Interviewer: The target is an activator of HSP90 ATPase from Alphaproteobacteria, possibly just one domain: MTARSVQHGTIRLERRYKAAPARVFAAWAEPKARAQWDVPGRWVIAEQSFDFREGGRELKRFGPSDDPRFVADTLYLDIVPDRRIVFSYSMTSRGEPVSVSLTTVALSADGKGTRLLLVEQVAFLDGKDNAASREEGLTSMLDKIGESVTA

The starting binder is a nanobody: QVQLVESGGGLVQPGGSLRLSCAASGFTLSSYSMTWVRQAPGKGPEWIAVIFKSGRTYRTDSTKGRFTISRDNAKNTLYLQMTSLKPEDTALYYCAKHDADFFPFEVDYRGPGTQVTVSS

Structure prediction before any mutation:
Amino acid sequence: MTARSVQHGTIRLERRYKAAPARVFAAWAEPKARAQWDVPGRWVIAEQSFDFREGGRELKRFGPSDDPRFVADTLYLDIVPDRRIVFSYSMTSRGEPVSVSLTTVALSADGKGTRLLLVEQVAFLDGKDNAASREEGLTSMLDKIGESVTA
Amino acid sequence: QVQLVESGGGLVQPGGSLRLSCAASGFTLSSYSMTWVRQAPGKGPEWIAVIFKSGRTYRTDSTKGRFTISRDNAKNTLYLQMTSLKPEDTALYYCAKHDADFFPFEVDYRGPGTQVTVSS
């Protein structure tokens, strides 16, 4: 009999971008912009539906190019243009549950640029992932946002 | 063949210390992210610590900083240094090799584990 477990974590990441808040916000809001950053490293998005609005849903299948086995199922809960995005999402691997998260992204002016604060509160299920590995993936994506908004 | 063999467990008094070892063969340990995971009787698996390819480490808050992951690349061996052991730390401890650094973080291979029992 396989025992089940839950471990909770909180990830806090800060970035400072040279682009203005509206431009950083557009990284989430615009489909073409999203494609530039929305997987860590050299992973690929195999399939994505996109509905960026309060109450909107997003389904993203992604992973290594030869095995895009992960699915993120996202619900957008609160969107304040140029300032705040709040969403929840579940993650599966080959259909098996991995985690459930609540994520906030806050943007504020930093001179002519932007200070971004990301906070993710997550329940990791059955030891399949952990906060450190999630932080590495989120860090990779936030750095890609920086590259995409300053190119 | 990929192998992971843990050792260093045993019976220890509360407040004691142990160093667990995980000897790796069939791959270069420093080329992969490696974790320690424990499973106590009647509980599901709980990750304890990770060391990434870069050498950066992270540990679970639940052990309150008492456990430290490290590796010796020359010996191809992963370690878990445990201090101030408590009865709640009683569990099977195993190491795991991962095929990716990023979330989601699936185990590629795990060892059979070494038992740690903390009691008076």

How does it sit?

Designer: The structures and outcomes here are computed predictions, and real binding may differ. Numbering runs sequentially along each chain. The nanobody's framework residues Pro45 and Trp47 make backbone hydrogen bonds to target Ser5 and Gln7. In CDR2, Phe52 and Tyr58 lie against a target helix, where Arg56 forms salt bridges with the target's Glu135 and Glu136. CDR3 spreads from that helix across target Trp43 and Phe70, with its Glu106 pairing with target Arg69.

Interviewer: What does arginine in place of Phe103 do?

Designer: Predicted binding is about the same, so the starting design remains the incumbent. This CDR3 phenylalanine touches target Met91, Asp129 and Arg134 and shares a backbone hydrogen bond with Ser133. Arginine meets target Gly137 instead. A new salt bridge from binder Glu106 to target Arg94 may offset the losses.

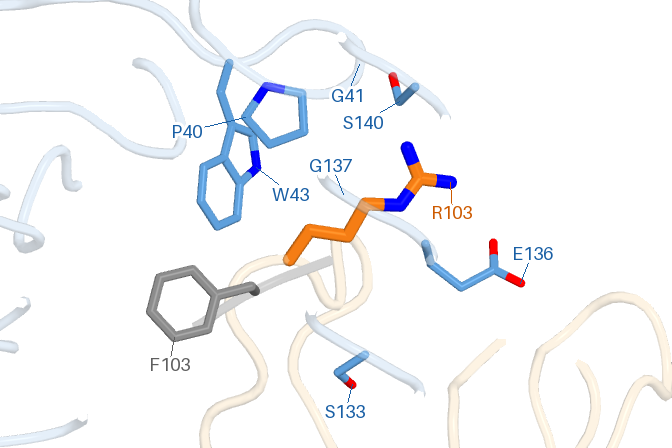
Arginine (orange) in place of Phe103 (gray), with target residues in blue, including Trp43, Ser133 and Gly137. Here and below, any dashes link polar atoms that lie close in one sampled model; the text counts only contacts that most of the models share.

Interviewer: And threonine in place of Val50?

Designer: That variant is predicted to bind more weakly. The CDR2 valine only grazes target Asn130 and Ala132. A hydroxyl may suit this spot less than a methyl, but there is no reliable pose to check.

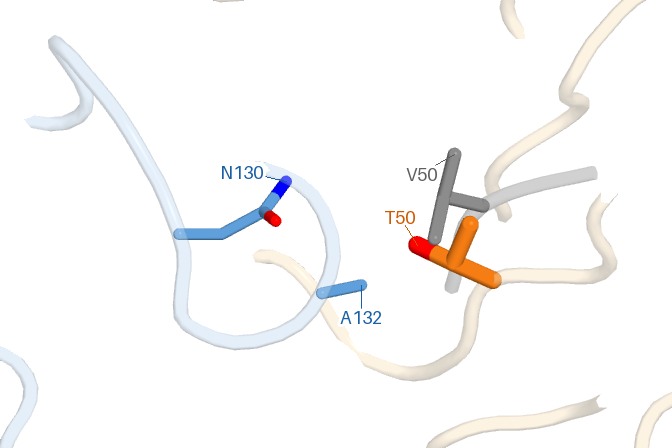
Threonine in place of Val50, with target Asn130 and Ala132.

Interviewer: What about histidine, lysine and tyrosine in place of Asp101, Pro104 and Phe105?

Designer: Together they are predicted to impair binding. In the incumbent's CDR3, Asp101 brushes the target helix, Pro104 rests on target Trp43 and Phe70, and Phe105 meets target Asp129 and Ser133. The variant's placement is uncertain, and no single change can be blamed.

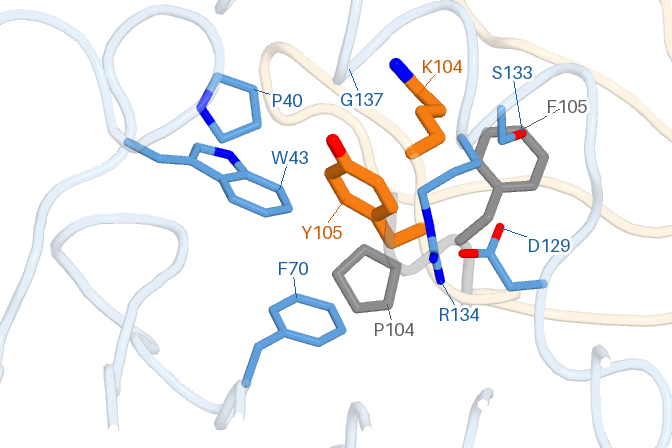
Tyrosine and lysine in place of Phe105 and Pro104, with target Trp43, Phe70 and Asp129.

Interviewer: And tyrosine in place of Phe52, with glutamates in place of Asp99 and Phe105?

Designer: Weaker binding is predicted, with no dependable pose. Binder Phe52 lies along target Ala132, Ser133 and Glu136, while binder Asp99 has no steady partner. Glutamate at 105 might be repelled by target Asp129, though its effect isn't isolated.

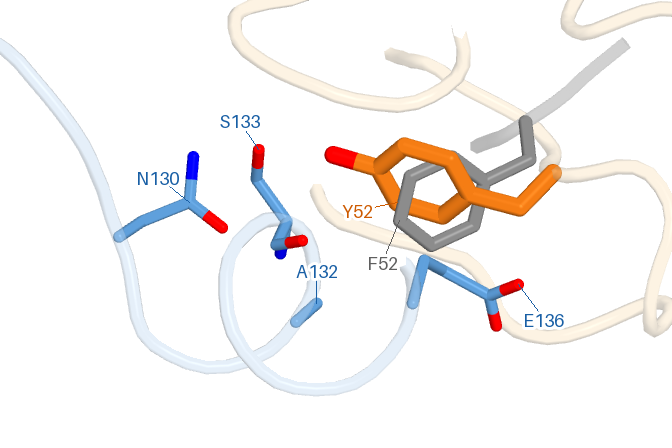
Tyrosine in place of Phe52, with target Ala132, Ser133 and Glu136.

Interviewer: What happens with serine in place of Pro104?

Designer: This variant is predicted to bind far more tightly and becomes the incumbent. Serine keeps proline's contact with target Phe70 but leaves Trp43, and the binder shifts. Its Phe103 now occupies a patch formed by target Pro40, Gly41, Trp43, Glu136, Gly137 and Ser140. Binder Trp47 reaches target Ala132, and Tyr58 hydrogen-bonds to target Glu135, although Phe52 and Phe102 give up some helix contact. Removing proline's backbone constraint plausibly lets CDR3 settle differently.

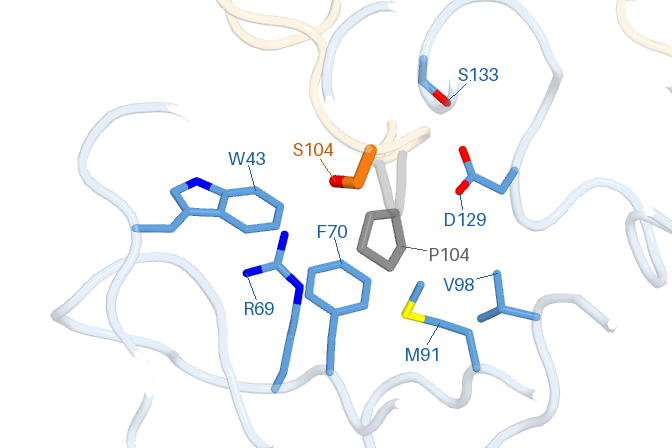
Serine in place of Pro104, with target Trp43, Arg69 and Phe70.

Interviewer: How about asparagine, tyrosine and glycine in place of His98, Phe103 and Phe105?

Designer: The combination is predicted to improve binding, and all three carry forward. Position 98 has no steady contact either way. Tyrosine covers the same patch as phenylalanine. Glycine gives up the ring's contacts along target Gly127 to Asp129 but keeps the backbone hydrogen bond to Asp129. Elsewhere, binder Asp99 gains a salt bridge to target Arg69, and binder Asp101 a hydrogen bond to target Trp43. The credit belongs to the set.

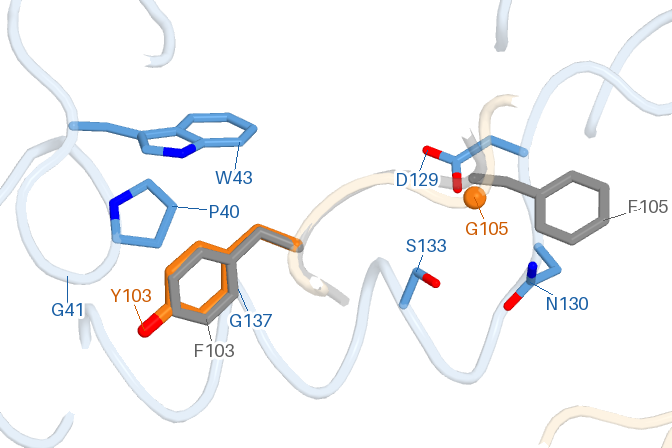
Tyrosine and glycine in place of Phe103 and Phe105, with target Pro40, Trp43 and Asp129.

Interviewer: And alanine in place of Ser33?

Designer: It is predicted to bind more tightly, so alanine stays. Neither residue steadily touches the target from this CDR1 position, which suggests an indirect effect. Binder Phe102 gains contact with target Ala132 and Ser133, and the Gly105 backbone bonds to that serine too. Meanwhile, binder Phe52 loses target Ala132, and binder Asp101 loses target Trp43.

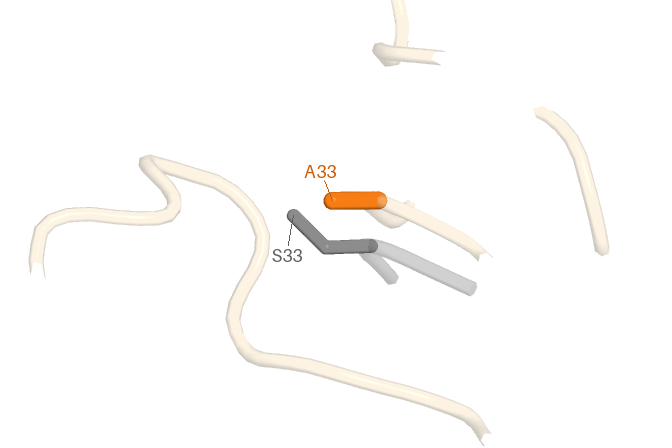
Alanine in place of Ser33, with no target residue close enough to draw.

Interviewer: What does tryptophan in place of Glu106 do?

Designer: It leaves predicted binding essentially unchanged, and the incumbent stands. Glutamate pairs with target Arg69, touches Phe70 and hydrogen-bonds to Ser93. In a shifted pose, tryptophan instead lies against target Gly127 and Lys128, bonding to the Gly127 backbone. One set of contacts seems to compensate for the other.

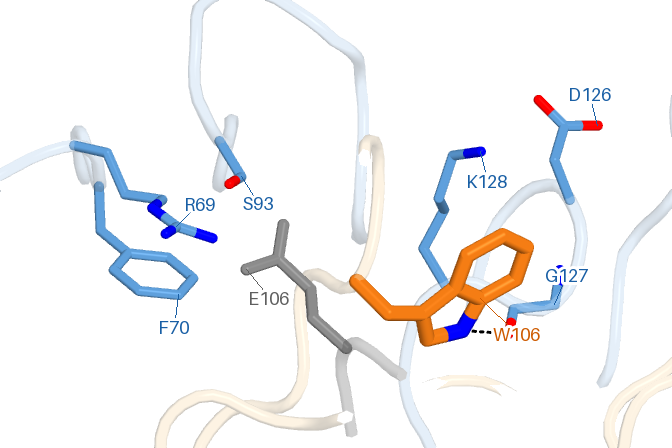
Tryptophan in place of Glu106, with target Arg69, Phe70, Gly127 and Lys128.

Interviewer: And aspartate in place of Tyr103?

Designer: That change is predicted to impair binding. The ring's broad contact around target Trp43 disappears and the pose shifts. Aspartate makes a backbone hydrogen bond to target Ser133 but sits close to the negatively charged Glu136. Lost surface and charge repulsion probably both contribute.

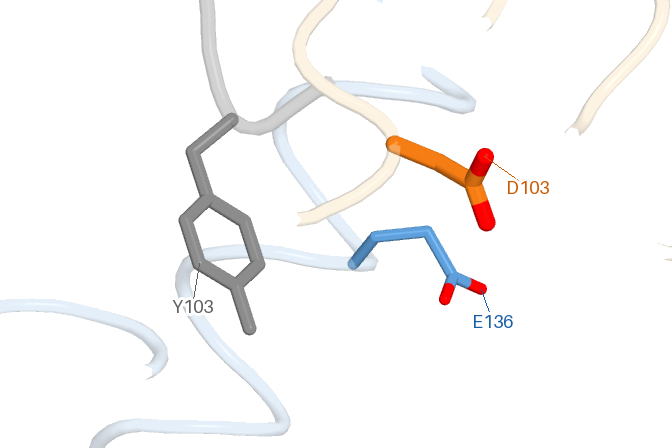
Aspartate in place of Tyr103, with target Glu136 and the old binder laid onto the new pose.

Interviewer: What about methionine, leucine and arginine in place of Asp101, Tyr103 and Ser104?

Designer: This variant is predicted to bind far more weakly and cannot be placed reliably. Binder Asp101 only skims target Glu136, but Tyr103 covers the target's Trp43 patch and Ser104 touches target Phe70. Losing the ring while adding a long, charged neighbour may disrupt the loop's fit, though the three effects can't be separated.

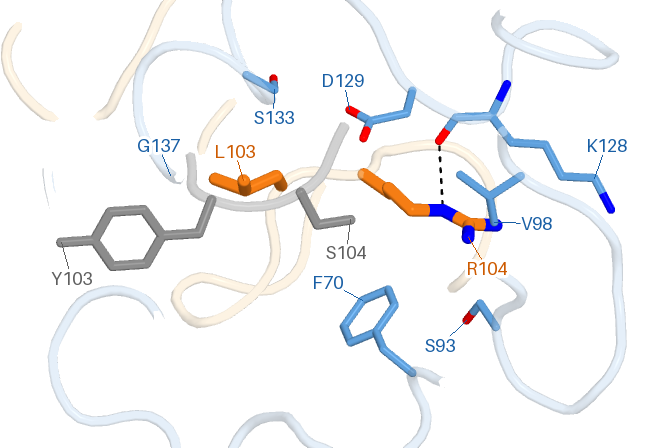
Leucine and arginine in place of Tyr103 and Ser104, with target Phe70, Asp129 and Gly137.

Interviewer: And threonine in place of Gly105?

Designer: The prediction is weaker binding. Glycine's backbone bonds to target Asp129 and Ser133, whereas threonine bonds to the backbone of target Gly127 and Lys128. The binder shifts and loses the framework hydrogen bonds from Pro45 and Trp47. Making room for a branched side chain may pull it off those anchors.

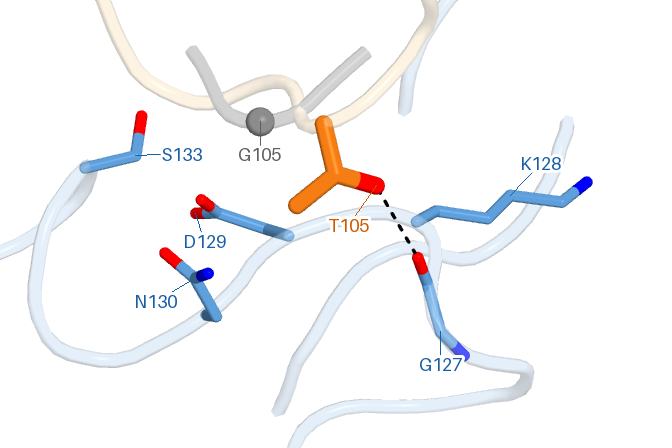
Threonine in place of Gly105, with target Gly127, Lys128, Asp129 and Ser133.

Interviewer: How does methionine in place of Phe102 fare?

Designer: It is predicted to impair binding. The ring rests on target Ala132 and Ser133, while methionine reaches Glu136 instead. Hydrogen bonds from binder Tyr58 to target Glu135 and from binder Gly105 to target Ser133 also go. A flat ring may brace CDR3 against the helix better than a flexible chain.

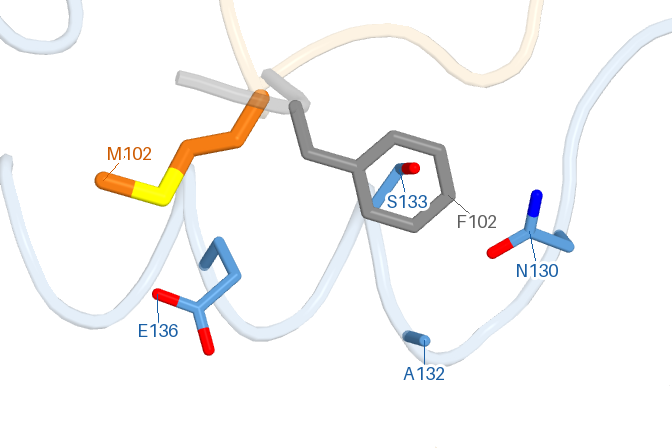
Methionine in place of Phe102, with target Ala132, Ser133 and Glu136.

Interviewer: And tyrosine in place of Glu106?

Designer: The variant is predicted to bind more weakly. Tyrosine touches target Phe70, Ser93, Val98 and Lys128, but loses the Arg69 salt bridge and Ser93 hydrogen bond. Tryptophan loses those too without a predicted penalty, so the contacts don't fully explain the difference.

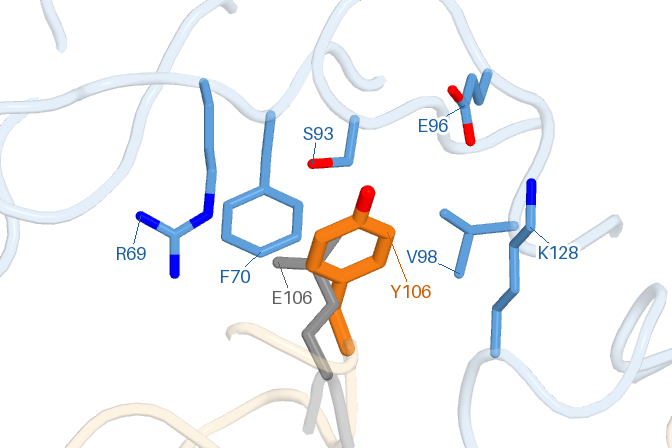
Tyrosine in place of Glu106, with target Arg69, Phe70, Ser93 and Lys128.

Interviewer: What about glutamine in place of Tyr58?

Designer: Predicted binding hardly moves, so tyrosine stays. Glutamine gives up contact with target Ala131 but still touches Ala132 and hydrogen-bonds to Glu135, suggesting that this CDR2 ring is dispensable.

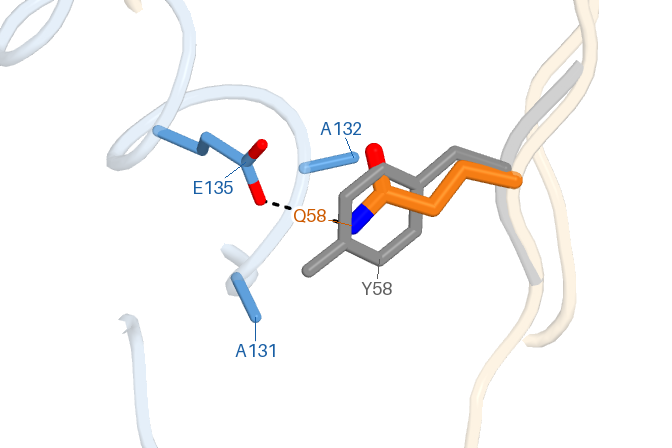
Glutamine in place of Tyr58, with target Ala131, Ala132 and Glu135.

Interviewer: And arginine in place of Tyr58?

Designer: It is predicted to bind about as tightly as the incumbent, which is retained. Arginine keeps contact with target Ala132 and turns the Glu135 hydrogen bond into a salt bridge. The cost of drawing charges out of water may cancel the added attraction.

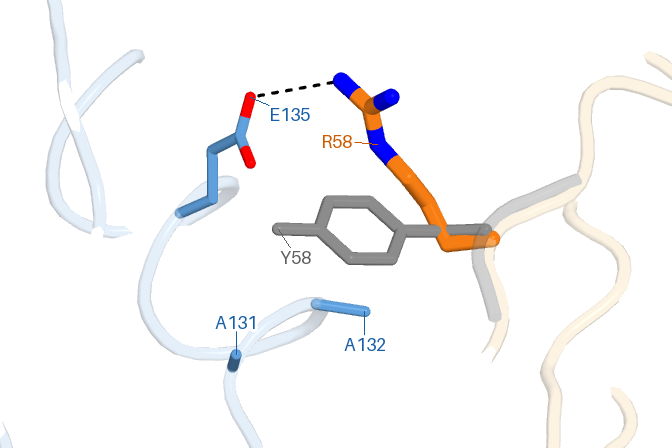
Arginine in place of Tyr58, with target Ala131, Ala132 and Glu135.

Interviewer: Which design comes out best overall?

Designer: The one carrying Ala33, Asn98, Tyr103, Ser104 and Gly105: QVQLVESGGGLVQPGGSLRLSCAASGFTLSSYAMTWVRQAPGKGPEWIAVIFKSGRTYRTDSTKGRFTISRDNAKNTLYLQMTSLKPEDTALYYCAKNDADFYSGEVDYRGPGTQVTVSS

It is predicted to bind far more tightly than the start, with a confidently modelled interface.

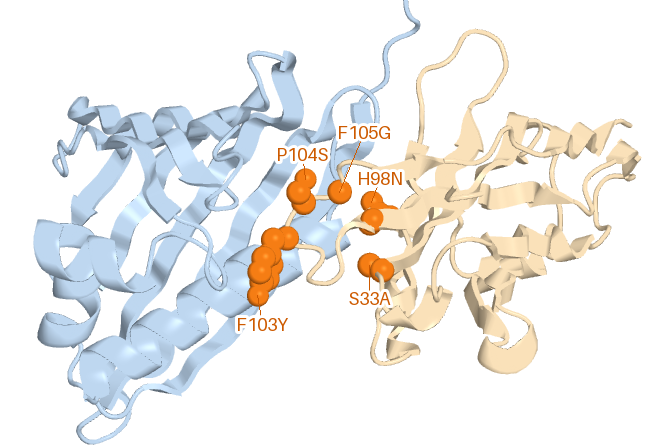
The final complex, with the target pale blue, the binder pale orange and the changed side chains as orange spheres.

Interviewer: So what does this target want from a binder?

Designer: The predictions favor a CDR3 with aromatic rings at 102, against target Ala132 and Ser133, and at 103, across the patch around target Trp43. Small residues follow: serine at 104 beside target Phe70, and glycine at 105, bonding through its backbone. Glutamate at 106 suits target Arg69 and Ser93, though tryptophan is tolerated.

Outside that loop, they favor alanine at 33, framework hydrogen bonds to the target's N-terminal stretch, and a hydrogen-bond donor at 58 for target Glu135, with binder Phe52 and Arg56 meeting target Glu136. They argue against aspartate at 103, proline at 104, threonine at 50 or 105, methionine at 102 and tyrosine at 106.